# Nanobody substitutions against a 4-hydroxybenzoyl-CoA thioesterase

The target is a 4-hydroxybenzoyl-CoA thioesterase from Sutterellaceae.

Target sequence: MPTPISQEFIWSARVYFEDTDAGGVVYHASYLKFFERARTEFLRSLGWSQNALLEMKTCAFVVSDLSIQFKRPAKLDDELEIRSTLKSLRRASFVFDQRAYKGETLMTAAEVRVVCIDPLKGVPTAIPSPIFETIEKLLLVNPNATE

Starting nanobody, numbered sequentially along the chain: QVQLVESGGGSVQAGGSLRLSCAASGNIDDIDLMGWFRQAPGKEREGVAALITFREKPYYADSVKGRFTVSLDNAKNTVYLQMNSLKPEDTALYYCAASEEIRVKDLLAADQYDYWGQGTQVTVSA

All structures and binding outcomes here are computational predictions, and none has been measured.

## 1. A109S

A109S in the nanobody's CDR3 leaves predicted binding about the same. Neither alanine nor serine makes steady contact with the target, so the added hydroxyl has no lasting partner there. The starting design remains the template.

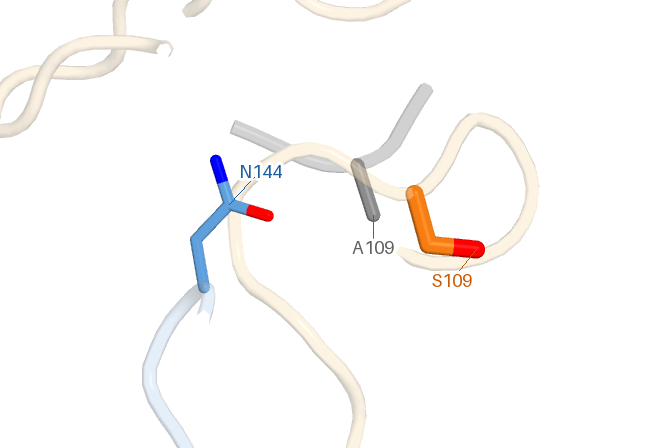
A109S near target N144, with the old side chain in gray, the new one in orange and target residues in blue. Dashes in these pictures mark polar contacts in a single prediction; the text goes by what most predictions agree on, which may be fewer bonds.

## 2. V104R

With V104R in CDR3, the modelled interaction gets stronger. Valine packed against target K87 and L139 and made a backbone hydrogen bond with K87. Arginine instead lies against target N142, and the pose shifts.

Binder K105 gains a backbone hydrogen bond with target L140 and packs against V141. Meanwhile, binder D32 loses its salt bridge and packing with target R91, and binder I102 its packing with target L89. The benefit may come from the whole rearrangement rather than from arginine's charge. This variant becomes the template.

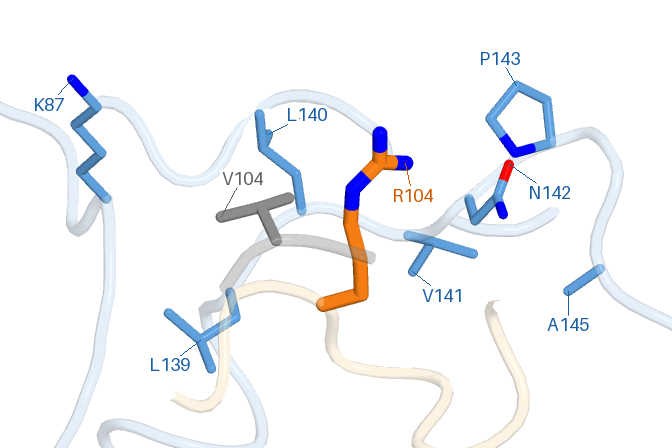
V104R with target K87, L139 and N142.

## 3. E101L

E101L in CDR3 brings a large predicted loss. Leucine retains glutamate's packing against target S88 and R90, but cannot form its hydrogen bond to S88 or salt bridge with R113. A branched hydrocarbon may fit this polar strand surface poorly, though the contacts alone do not establish the cause.

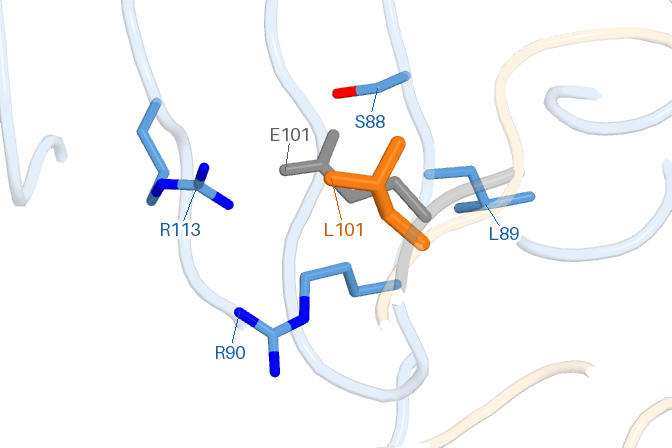
E101L with target S88, R90 and R113.

## 4. K105R

The calculation is indifferent to K105R in CDR3. Arginine keeps lysine's backbone hydrogen bond with target L140 and its packing against V141. It also rests against target K137 and hydrogen-bonds to that residue's backbone, without evident benefit. The template keeps lysine.

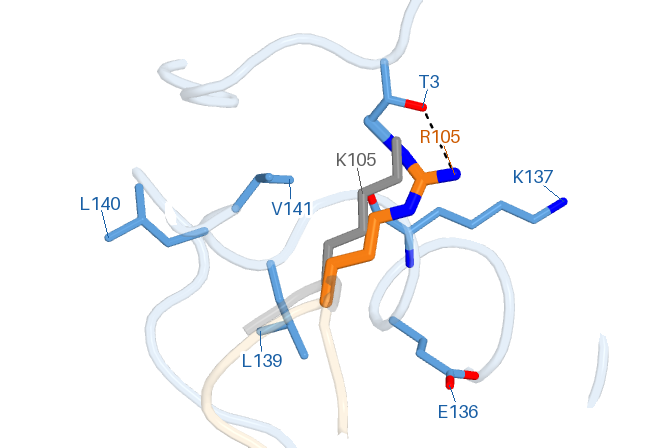
K105R with target K137, L140 and V141.

## 5. K105G

K105G makes the nanobody more likely to bind, by the model. The pose shifts, and glycine forms backbone hydrogen bonds with target L139 and V141, replacing lysine's bond with L140 and packing against V141.

Binder R104 now pairs its backbone with target K87 and packs against L139, while binder I102 moves its packing from target L139 to L89. Glycine's small size and flexibility plausibly let CDR3 engage both the target's strand and the end of its helix. The template now carries V104R+K105G.

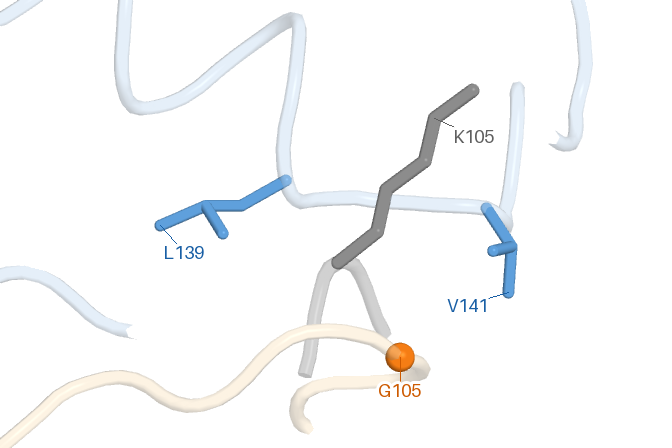
K105G with target L139 and V141, the old binder laid onto the new pose.

## 6. E100S

E100S in CDR3 produces no appreciable predicted change. Both residues hydrogen-bond to target R90 through their own backbone, which probably explains why the acidic side chain is dispensable. The template is unchanged.

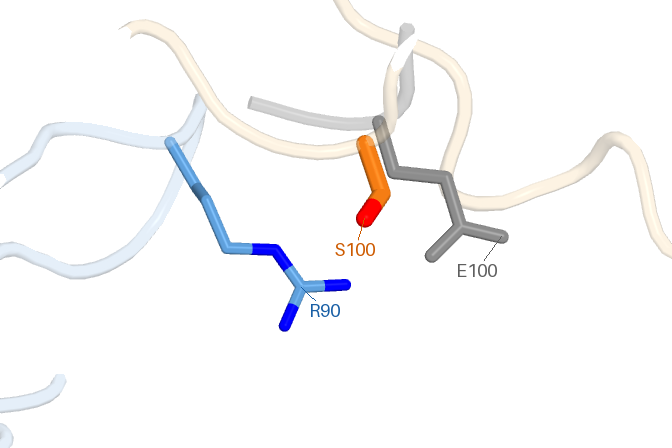
E100S with target R90.

## 7. E101V

E101V is neither favored nor disfavored by the calculation, and is not carried forward. Valine packs against target R90 only, giving up glutamate's contacts with S88 and salt bridge with R113.

That bridge is therefore not essential in this template, and its absence alone is unlikely to explain the large predicted loss with leucine. Side-chain shape may matter, but leucine was tested before K105G shifted the pose, so the comparison is imperfect.

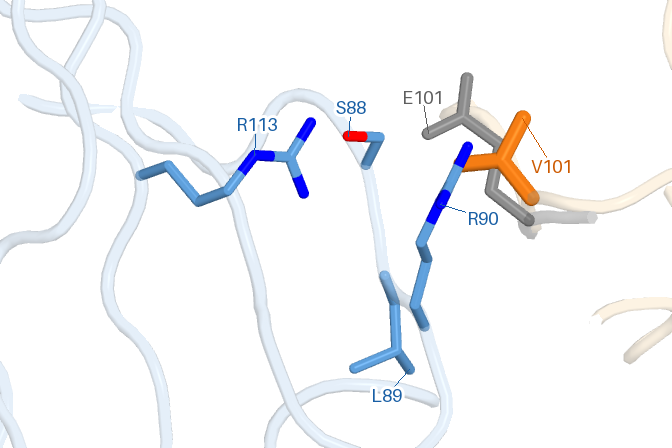
E101V with target S88, R90 and R113.

## 8. G105P

The modelled interaction gets much weaker with G105P. Glycine's backbone hydrogen bonds with target L139 and V141 disappear, and proline only grazes L139 through V141. Binder R104 also loses its bond with target K87 and its packing against L139, although binder Y59 picks up target P143.

Unlike glycine, lysine and arginine, proline has no backbone NH to donate, and its ring restricts the chain. Both properties probably disrupt backbone pairing here. Glycine stays.

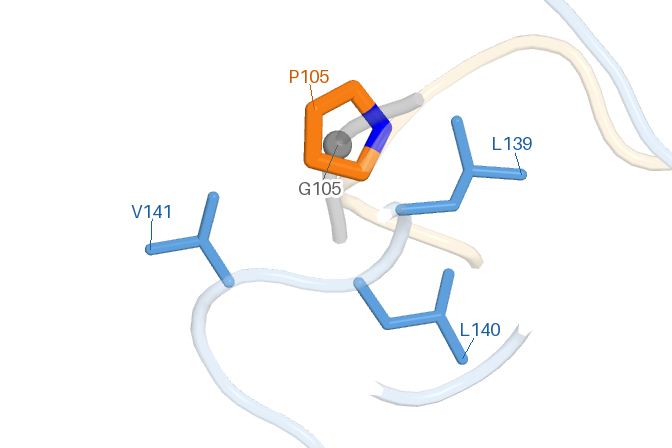
G105P with target L139, L140 and V141.

## 9. R55G

Predicted binding holds level with R55G in CDR2. Arginine lay along a target helix, hydrogen-bonding to S129, packing against F132 and E133, and forming a salt bridge with E133. Glycine keeps none of this.

New contacts may compensate: binder D32 with target R90, binder T53 with target R91, and binder F54 with target A126. The template retains arginine.

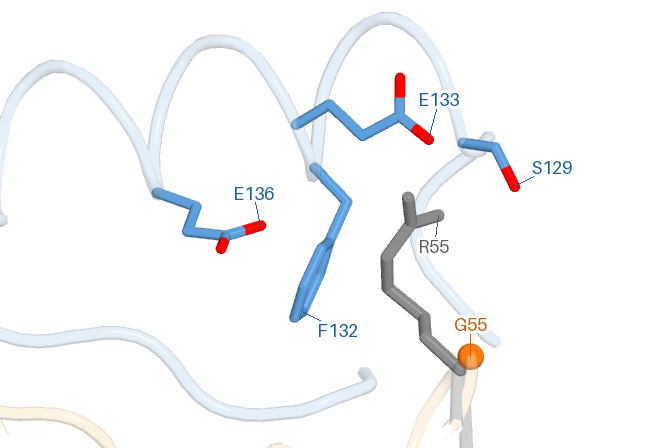
R55G with target S129, F132 and E133.

## 10. F54A

F54A in CDR2 leaves the nanobody about as likely to bind, by the model. Alanine still touches target R91 but loses the ring's contact with F132, while binder D32 gains packing against target R90. The aromatic contact appears expendable, but the template stays as it is.

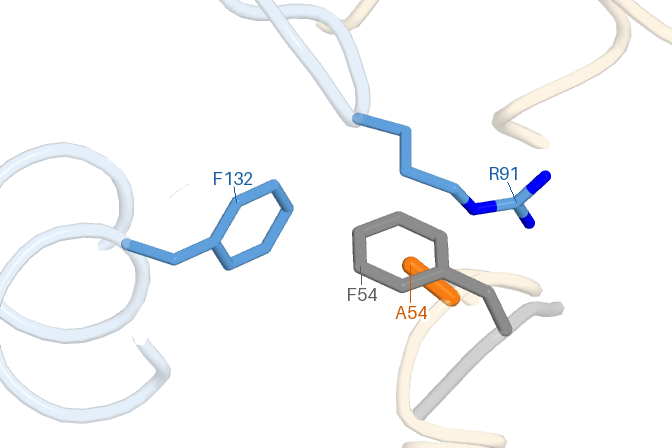
F54A with target R91 and F132.

## 11. R55W

R55W is disfavored by the calculation. Tryptophan packs against target S129 and F132 without arginine's hydrogen bond or salt bridge. Neighboring binder F54 loses target F132 and touches A126 instead. Since glycine gave up the same polar contacts without penalty, the bulky ring crowding its neighbor is the likelier cause.

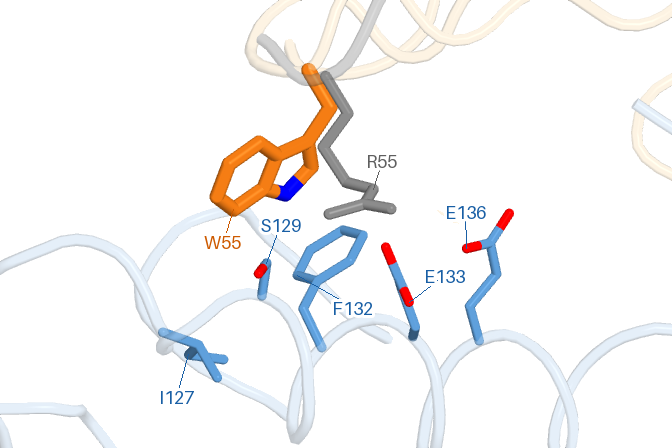
R55W with target S129, F132 and E133.

## 12. R55S

The modelled interaction is essentially unchanged by R55S, which is not adopted. Serine makes no steady target contact, and nothing new appears elsewhere to replace arginine's interactions. This supports the inference that position 55 tolerates lost contacts better than a large, rigid ring.

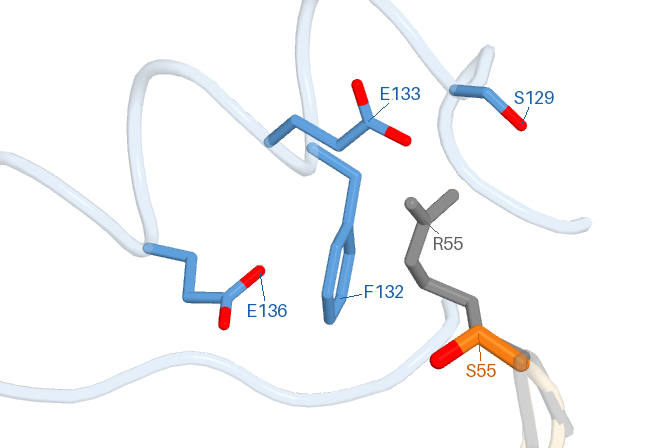
R55S with target S129, F132 and E133.

## 13. F54L

F54L gives neither a predicted gain nor a loss. Leucine preserves the packing against target R91 and F132 and adds A126. Binder I31 and T53 gain hydrogen bonds to target R91, and binder D32 packs against target R90, but binder E100 loses its bond to R90. An aliphatic side chain seems to serve as well as the aromatic one, which the template keeps.

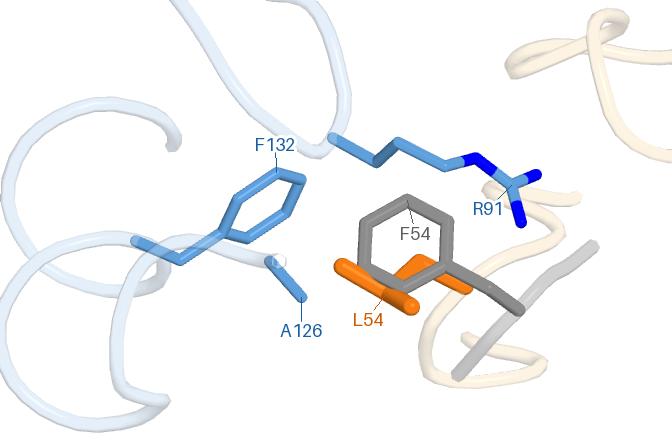
F54L with target R91, A126 and F132.

## 14. L107K

L107K in CDR3 results in a predicted loss. Leucine packed against target L140, whereas lysine lies against E136 and forms a salt bridge with it. Binder G105 also loses its backbone hydrogen bond with target V141. The ion pair apparently cannot make up for the hydrophobic contact and the loop pairing it may support. Leucine stays.

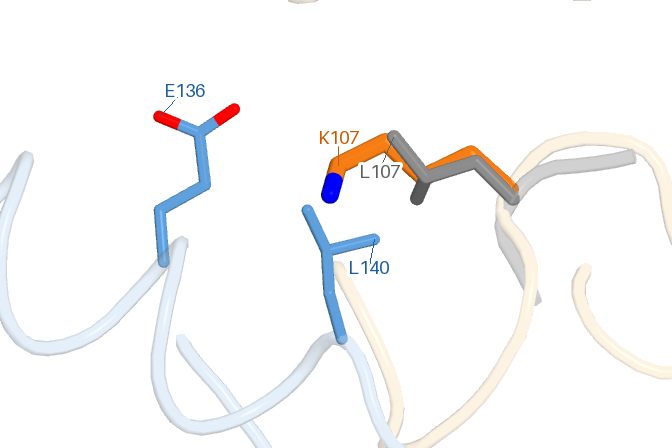
L107K with target E136 and L140.

## 15. Y59M

With Y59M in CDR2, the modelled interaction stays comparable. Tyrosine rested on A145 in the target's tail, and methionine has no steady partner. Binder K57 loses its salt bridge with target E136, while binder I102 gains packing against target L140. These changes may offset one another or simply matter little. The template is retained.

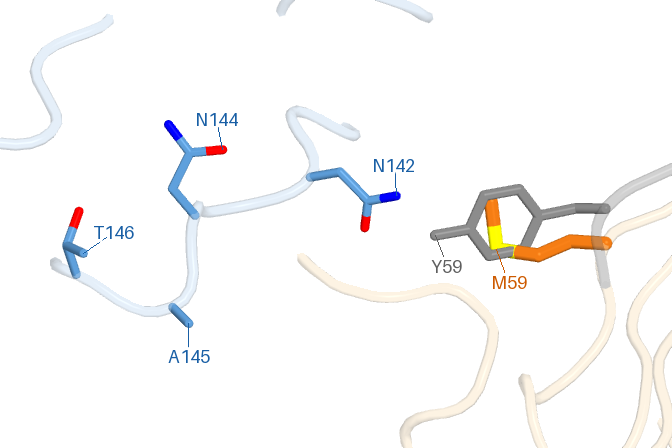
Y59M with target N142, N144, A145 and T146.

## 16. R103T

The calculation rates R103T in CDR3 on a par with the template, which stands. Arginine only brushes target K87 and S88, and threonine is similarly loose, with faint additional contact to L139 and L140. Binder D106 gains packing against target N142. The side chain at 103 appears to contribute little.

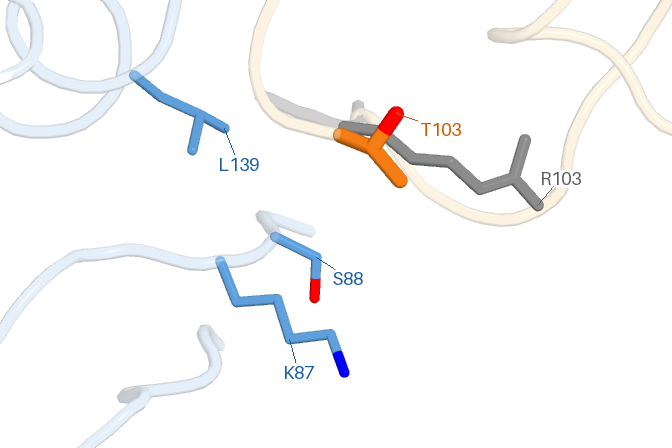
R103T with target K87, S88 and L139.

## 17. R104K

R104K makes little difference to predicted binding. Lysine reproduces arginine's backbone hydrogen bond with target K87 and its packing against L139. Both offer a long aliphatic stem, so the guanidinium group seems unnecessary in this pose. Arginine remains in the template.

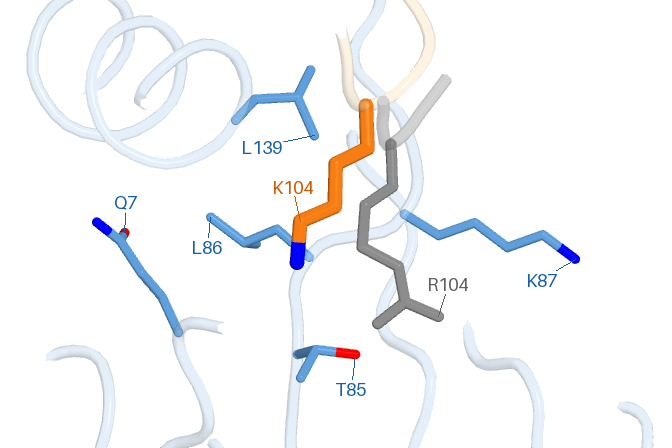
R104K with target K87 and L139.

## 18. D32R

D32R in CDR1 makes the nanobody less likely to bind, by the model. Aspartate packed against target R91 and hydrogen-bonded to its backbone. Arginine packs against R91 and F132, but loses that bond and places a positive charge beside R91.

Binder R55 loses its contact with target F132 and salt bridge with E133, and binder F54 exchanges target R91 for S129. Additions elsewhere, including a salt bridge from binder D30 to target R91, do not compensate. Charge repulsion and disturbance of CDR2 are plausible causes, and aspartate stays.

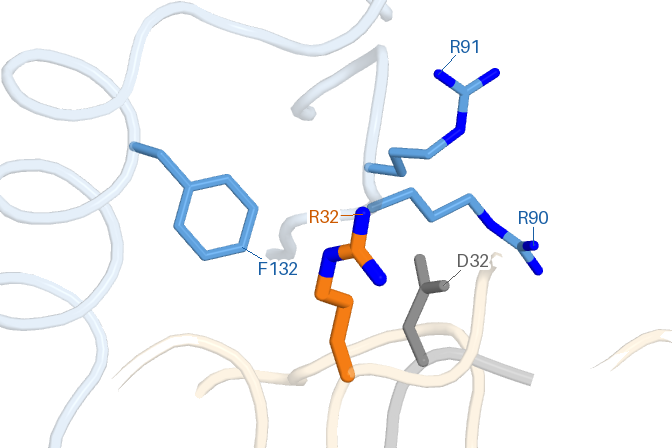
D32R with target R90, R91 and F132.

## The resulting design

The best design overall carries V104R+K105G. It has a confidently modelled interface and a large predicted gain over the starting nanobody.

Final sequence: QVQLVESGGGSVQAGGSLRLSCAASGNIDDIDLMGWFRQAPGKEREGVAALITFREKPYYADSVKGRFTVSLDNAKNTVYLQMNSLKPEDTALYYCAASEEIRRGDLLAADQYDYWGQGTQVTVSA

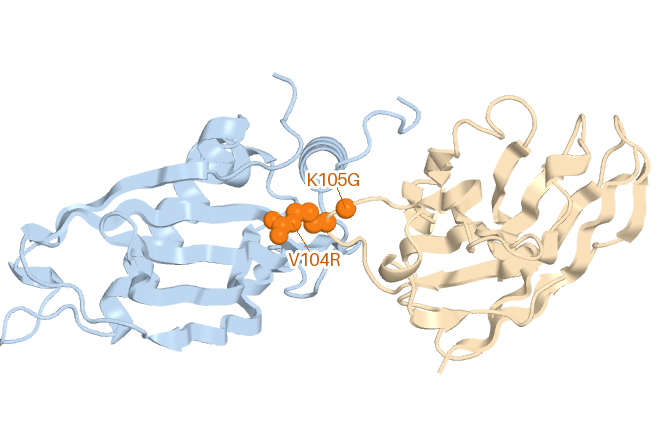
The whole final complex, with the target in pale blue, the binder in pale orange and side chains that differ from the start as orange spheres.

## What the target wants from a binder

The predictions favor a CDR3 that pairs with the target's backbone: binder I102 with target L89, binder R104 with target K87, and binder G105 with target L139 and V141. Glycine is the preferred residue tested at 105, while arginine or lysine suits 104. Hydrophobic packing appears to support this arrangement, particularly binder L107 against target L140. In CDR1, the short, acidic D32 suits the loop around target R91.

Binder positions 54, 55, 59, 100 and 103 are more permissive when changed singly, and the salt bridges to target R113, E133 and E136 each appear dispensable. The calculation disfavors proline at binder 105, lysine at 107, arginine at 32 and tryptophan at 55. Leucine at 101 is strongly disfavored in the earlier pose, whereas glutamate or valine serves in the final one. Overall, the predictions favor preserving backbone pairing and close fit over adding ion pairs.